Scientist: The target is a nuclear transport factor 2 family protein from Actinomycetes, with this sequence: MRKLGDAHVRKLVTGFATALERGDADALVALLTEDVTWSMPPMAHWYSGLEAVADFALQVPMTRCPSWRTLPTSANGQPAVAFYLGADPTGPHLAWSITVFALRGEHIAEIVTFLGPDHFPLLALPASV

The starting minibinder is: QSFAEEMVRQYRQYGPELYIKQLGSTPEIKRFAISVIEEALNDPNISEKDKEILREMLKRLKQ

The predicted pose of the binder on its target:
Amino acid sequence: MRKLGDAHVRKLVTGFATALERGDADALVALLTEDVTWSMPPMAHWYSGLEAVADFALQVPMTRCPSWRTLPTSANGQPAVAFYLGADPTGPHLAWSITVFALRGEHIAEIVTFLGPDHFPLLALPASV
Amino acid sequence: QSFAEEMVRQYRQYGPELYIKQLGSTPEIKRFAISVIEEALNDPNISEKDKEILREMLKRLKQ
């Protein structure tokens, strides 16, 4: 999992989080493999490929969610980001989801999002930031 | 691959505890997950290795 080294993993994860916070779909795509997938278990549908993943990101988390804050973390030895959602940039941001990544080479190949705040205590993460 | 086979792969890769908590997060999601698993256990195209993991997941969900 950490074959790239900690600095490279942090760069990818931070880049993903930043792209989501800024609504920057081009920056997001640059981090991903051509065959990337994004899923939210146990939902039956998957977003597969750069176009589908970028379109989902743009249509939903980048557009319909007012304000994100993030904390880098790990889950089962995999790099992850905890997402905190707020109504605006100045108020509290509440635990929303844990997104876990699988890498291939220098890129993100799989994105899995675990929705809901109840996962956060499992990772010793705060309920708000 | 079938939906159940992807569930097995993800369960193993991303962590049994996190994955089971997601599947059991609401009664509706839990019922759906159990339904998918039970259907897969009757599917002859799914390997016995995967069925073993599916039975483990089912046991965890029903606790």

Colleague: All structures and binding changes here are a computational model's predictions, not observations.

Scientist: What happens with Ile53 to Thr in the binder?

Colleague: It ranks level with the start, which stays the running best. Neither side chain, on helix 4, makes lasting contact with the target.

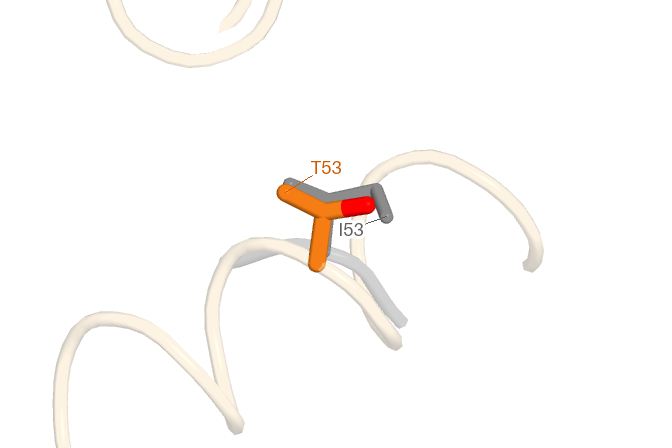
Ile53 to Thr, with the old side chain gray and the new one orange; target residues, blue in close-ups, are too distant to appear. Dashes in these pictures mark polar contacts in a single prediction; the text counts only contacts that most of the models share.

Scientist: And Leu23 to Phe?

Colleague: That mutant ranks far lower. Leu23, on helix 2, rests against the target's Pro42. With Phe the model cannot place the binder reliably, perhaps because the ring needs too much room.

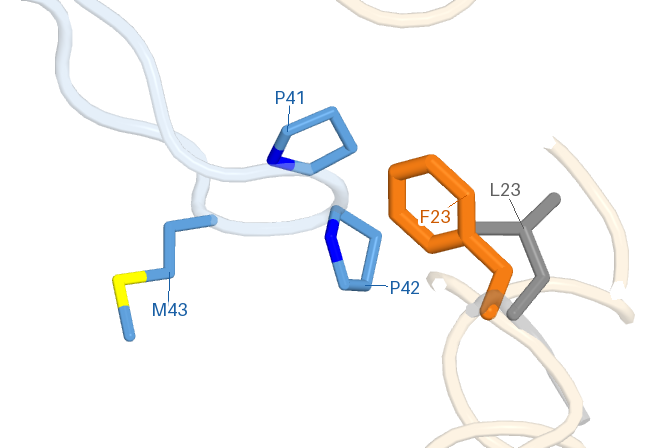
Leu23 to Phe, overlaid on the earlier pose, with target Pro41, Pro42 and Met43.

Scientist: What about Gln10 to His?

Colleague: It is a much poorer predicted binder. Gln10, on helix 1, hydrogen bonds to the target's Ser39. The mutant's placement is uncertain, but a shorter, stiffer His may be unable to reproduce that bond.

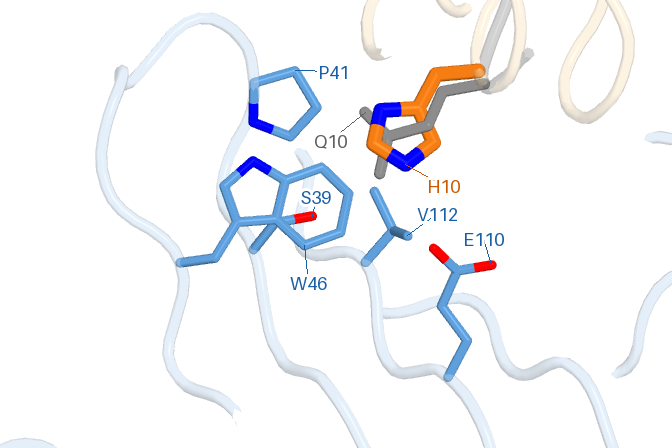
Gln10 to His, overlaid on the earlier pose, near target Ser39, Pro41 and Trp46.

Scientist: Suppose we combine Arg9 to Lys, Lys21 to Asp and Phe32 to Leu.

Colleague: The mutant scores far below the start. Arg9 forms a salt bridge with the target's Glu110, Lys21 lies against its Asp118, His119 and Leu122, and Phe32 touches its Pro42. No dependable arrangement emerges afterwards. Asp21 could repel Asp118, though any of the swaps might be responsible.

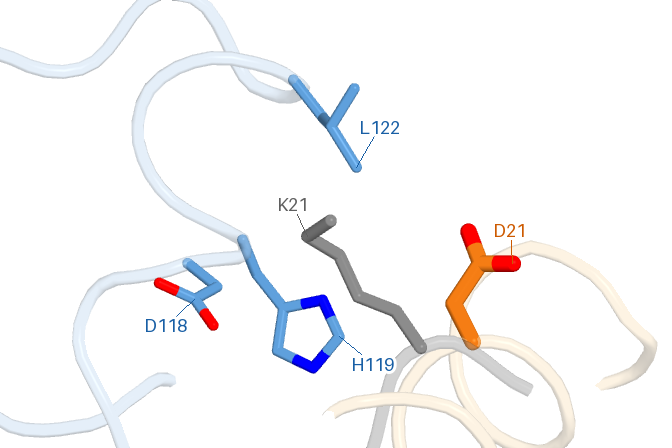
Lys21 to Asp, with target Asp118, His119 and Leu122.

Scientist: How do Phe3 to Glu, Gln13 to Arg and Glu17 to Asp fare?

Colleague: They rank far lower. Phe3 covers the target's loop from Pro42 to Ala44, Gln13 has a backbone hydrogen bond with its Asn76, and Glu17 only grazes its Leu122. Putting a charge against that nonpolar loop may be costly, but the new contacts cannot be trusted.

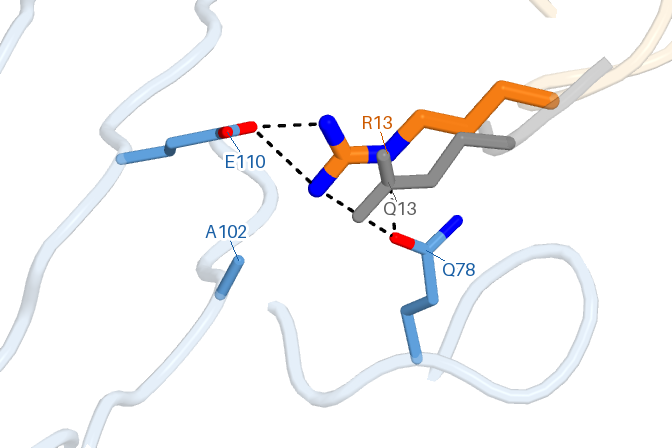
Gln13 to Arg, with target Gln78, Ala102 and Glu110.

Scientist: And Phe3 to Val, Tyr14 to Leu and Lys21 to Leu?

Colleague: That is a poorer predicted binder, with no convincing placement. Tyr14 lies across the target's Gln78, Val100, Val112 and Phe114 and hydrogen bonds to its Glu110. Leu lacks both ring and hydroxyl, a plausible loss, although the contacts of Phe3 and Lys21 are also at stake.

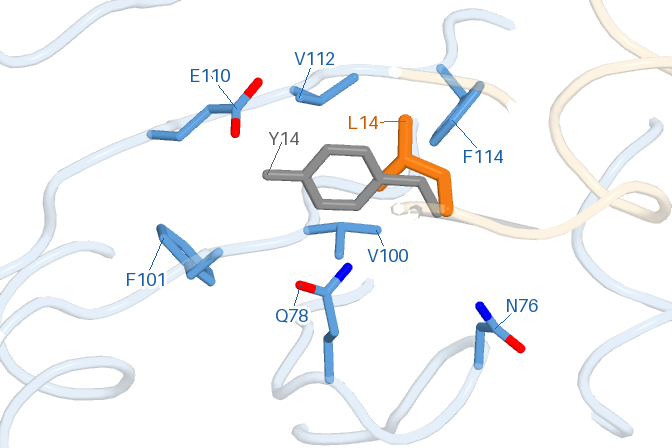
Tyr14 to Leu, with target residues including Val100, Glu110, Val112 and Phe114.

Scientist: What of Gln13 to Lys, Ser35 to Lys and Val36 to Ile?

Colleague: The ranking hardly moves, so the start remains the running best. Lys13 keeps the backbone hydrogen bond with the target's Asn76, which need not depend on the side chain. Positions 35 and 36, on helix 3, stay clear of the target.

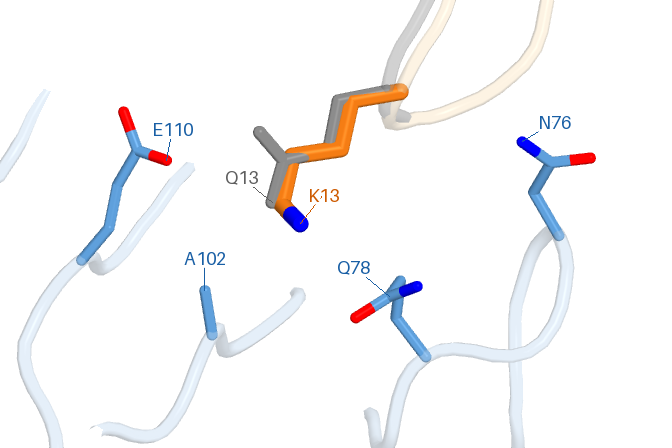
Gln13 to Lys, with target Asn76, Gln78, Ala102 and Glu110.

Scientist: How about Arg12 to Leu, Tyr14 to Leu and Tyr19 to Met?

Colleague: Together they score far below the start. Arg12 only brushes the target's Asn76, but Tyr14 spans its strands and Tyr19 meets its Pro41 and Phe114. Losing both rings may remove too much packing, though the mutant's position is too uncertain to confirm that.

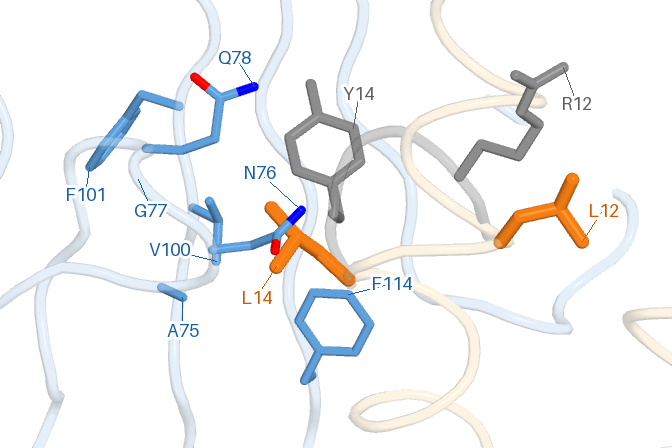
Tyr14 to Leu and Arg12 to Leu, overlaid on the earlier pose, near target Asn76, Gln78, Val100 and Phe114.

Scientist: And Gly15 to Tyr, Leu18 to Phe and Phe32 to Leu?

Colleague: This mutant ranks lower. Gly15 sits in a loop, skimming the target's Asn76, while Leu18 nestles against its Phe114 and His119. Added bulk might crowd either spot, and Phe32's ring leaves the target's Pro42 too. Without a reliable complex, the cause stays open.

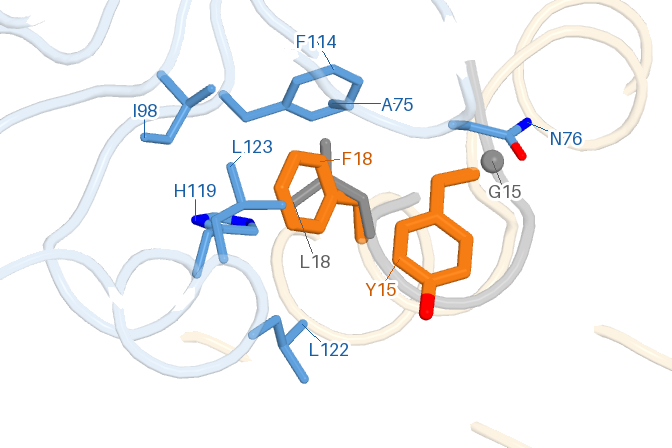
Leu18 to Phe and Gly15 to Tyr, near target Asn76, Phe114 and His119.

Scientist: What does Leu23 to Val do?

Colleague: It scores about the same as the start and is not kept. Val still touches the target's Pro42, so Leu's full length seems unnecessary.

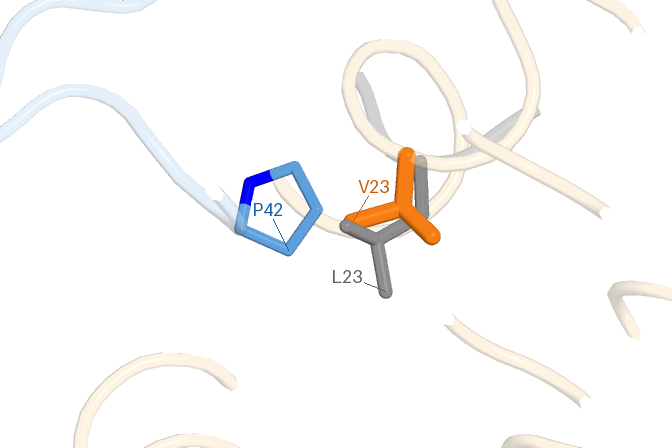
Leu23 to Val, with target Pro42.

Scientist: What about Gln13 to Leu, Lys21 to Asn and Ile53 to Thr?

Colleague: That mutant is a better predicted binder and becomes the running best. Leu13 retains the backbone bond with the target's Asn76 and adds packing against its Gln78. Asn21 gives up Lys's contact with the target's Asp118, but stays against His119 and Leu122, and its amide hydrogen bonds to His119. Thr53 makes no contact and changed little alone, so the gain probably comes from one or both of the others.

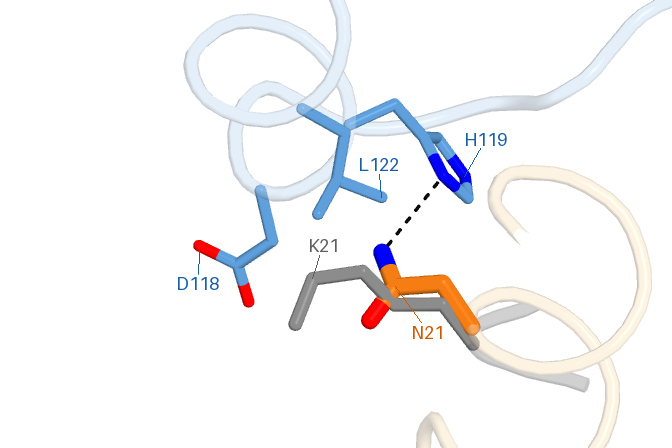
Lys21 to Asn, with target Asp118, His119 and Leu122.

Scientist: On that background, how does Leu23 to Ala do?

Colleague: It ranks higher and is carried forward. Ala still reaches the target's Pro42. The binder's Asn21 and Gln22 gain hydrogen bonds to the backbone of target Asp118 and Thr113, respectively. Meanwhile Gln22 loses its bond to target His119, and Tyr19 leaves target Phe114. A small side chain may let helix 2 settle differently, which fits Val being tolerated and Phe faring badly.

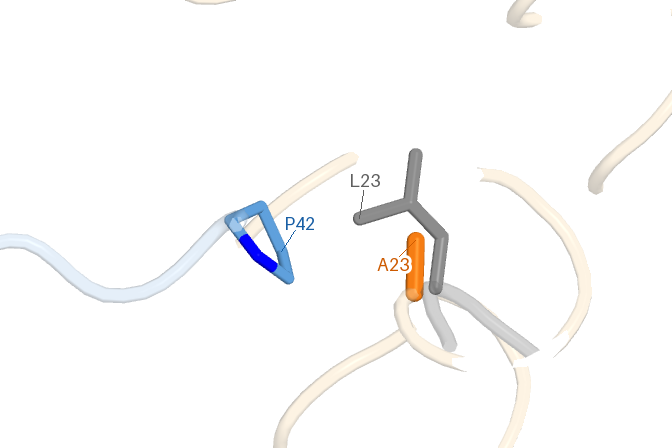
Leu23 to Ala, with target Pro42.

Scientist: And Ile29 to Leu?

Colleague: It scores above the running best and replaces it. Both side chains, on helix 3, touch the target's Pro42 and Met43, so the contacts do not explain the gain. Leu's greater preference for helices might contribute.

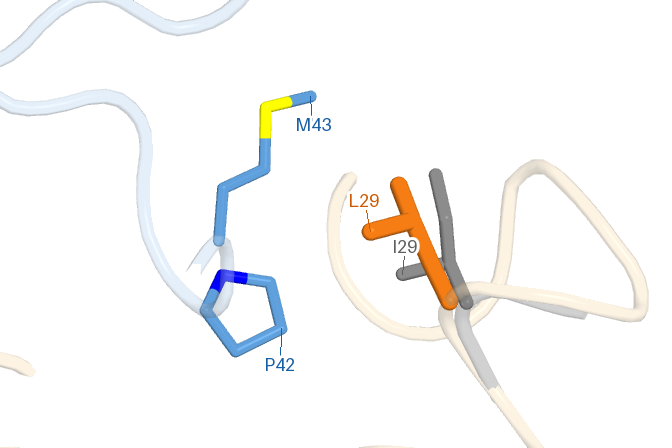
Ile29 to Leu, with target Pro42 and Met43.

Scientist: What happens with Glu17 to Asp, Gly24 to Lys and Arg31 to Glu?

Colleague: The mutant ranks higher, and all three swaps join the running best. Asp17 just skims the target's Leu122, as Glu did, and positions 24 and 31 have no stable contact before or after. The binder's Tyr14 even loses touch with target Gln78, so the interface offers no clear reason. Replacing Gly could steady helix 2, but that swap is not isolated.

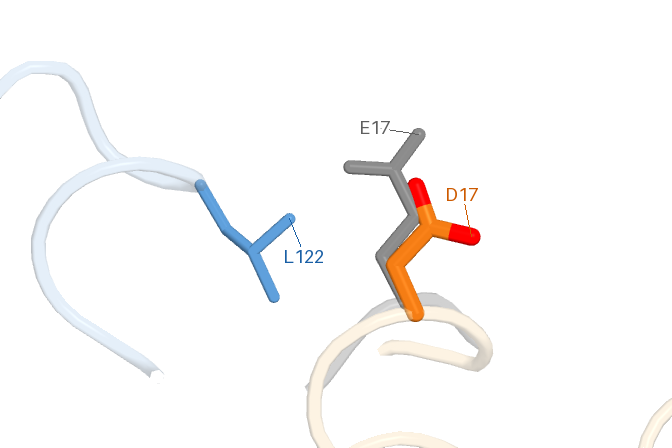
Glu17 to Asp, with target Leu122.

Scientist: How about Glu6 to His, Gln10 to Met and Phe32 to Leu?

Colleague: It is a far poorer predicted binder than the running best. His6 keeps Glu's contact with the target's Trp46 and hydrogen bonds to its Ser39. Met10 loses Gln's bond to Ser39 and its contact with Trp46, lying against target Pro41 and Val112 instead. Leu32 scarcely reaches the target loop where Phe now rests on Ala44. The binder's Phe3 and Tyr14 gain contacts, while Leu13 and Leu29 lose some. Perhaps His6 cannot stand in for Gln10's bond, but the swaps cannot be separated.

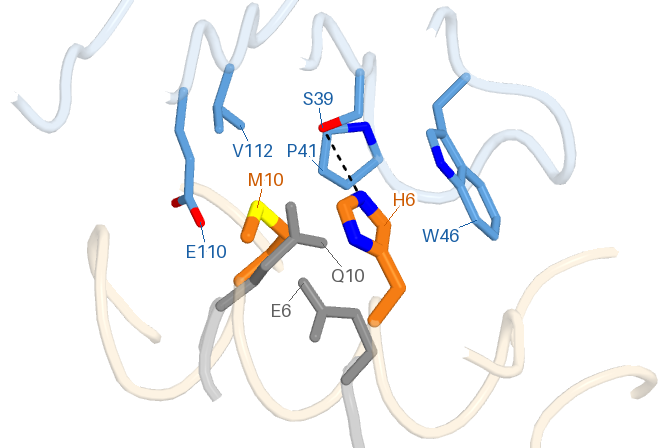
Gln10 to Met and Glu6 to His, near target Ser39, Pro41, Trp46 and Val112.

Scientist: And Arg9 to Leu, Gly15 to Arg and Gln22 to Pro?

Colleague: They score far below the running best, with no trustworthy placement. Leu cannot form Arg9's salt bridge with the target's Glu110, and Arg15 adds bulk near its Asn76. Gln22 touches the target's Phe114 and hydrogen bonds to the backbone of its Pro41, Thr113 and Leu115. Pro cannot make those side-chain bonds and may distort helix 2. Any of these could contribute.

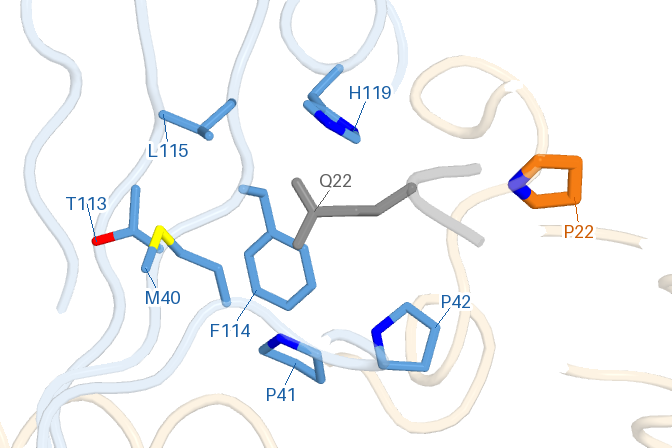
Gln22 to Pro, overlaid on the earlier pose, near target Pro41, Thr113, Phe114 and Leu115.

Scientist: Which design is best overall?

Colleague: The one carrying Leu13, Asp17, Asn21, Ala23, Lys24, Leu29, Glu31 and Thr53. It ranks far above the start, with a confidently predicted interface. Its sequence is: QSFAEEMVRQYRLYGPDLYINQAKSTPELKEFAISVIEEALNDPNISEKDKETLREMLKRLKQ

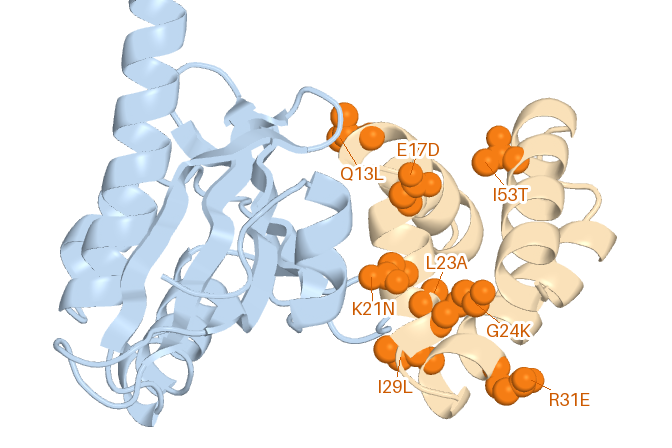
The final complex, with the target pale blue, the binder pale orange and side chains that differ from the start as orange spheres.

Scientist: So what does this target want from a binder?

Colleague: The predictions favor nonpolar packing anchored by polar bonds. On helix 1, the binder's Tyr14 supplies a ring for the target's Val100, Ala102, Val112 and Phe114 and a hydroxyl for Glu110, which also pairs with the binder's Arg9. Gln10 offers an amide to target Ser39, and Leu13 lies against target Gln78. On helix 2, Leu18 covers target Phe114 and His119, while the amides of Asn21 and Gln22 reach target His119 and nearby backbone. The target's loop from Pro41 to Ala44 suits the binder's Phe3, Tyr19, Leu29 and Phe32, with a small Ala at 23.

The clearest things to avoid are Phe at binder position 23 and His at 10. Mutants that replace Phe3, Arg9, Tyr14, Gln22 or Phe32 also rank lower, but those swaps always come with others, so the case for keeping each is less certain.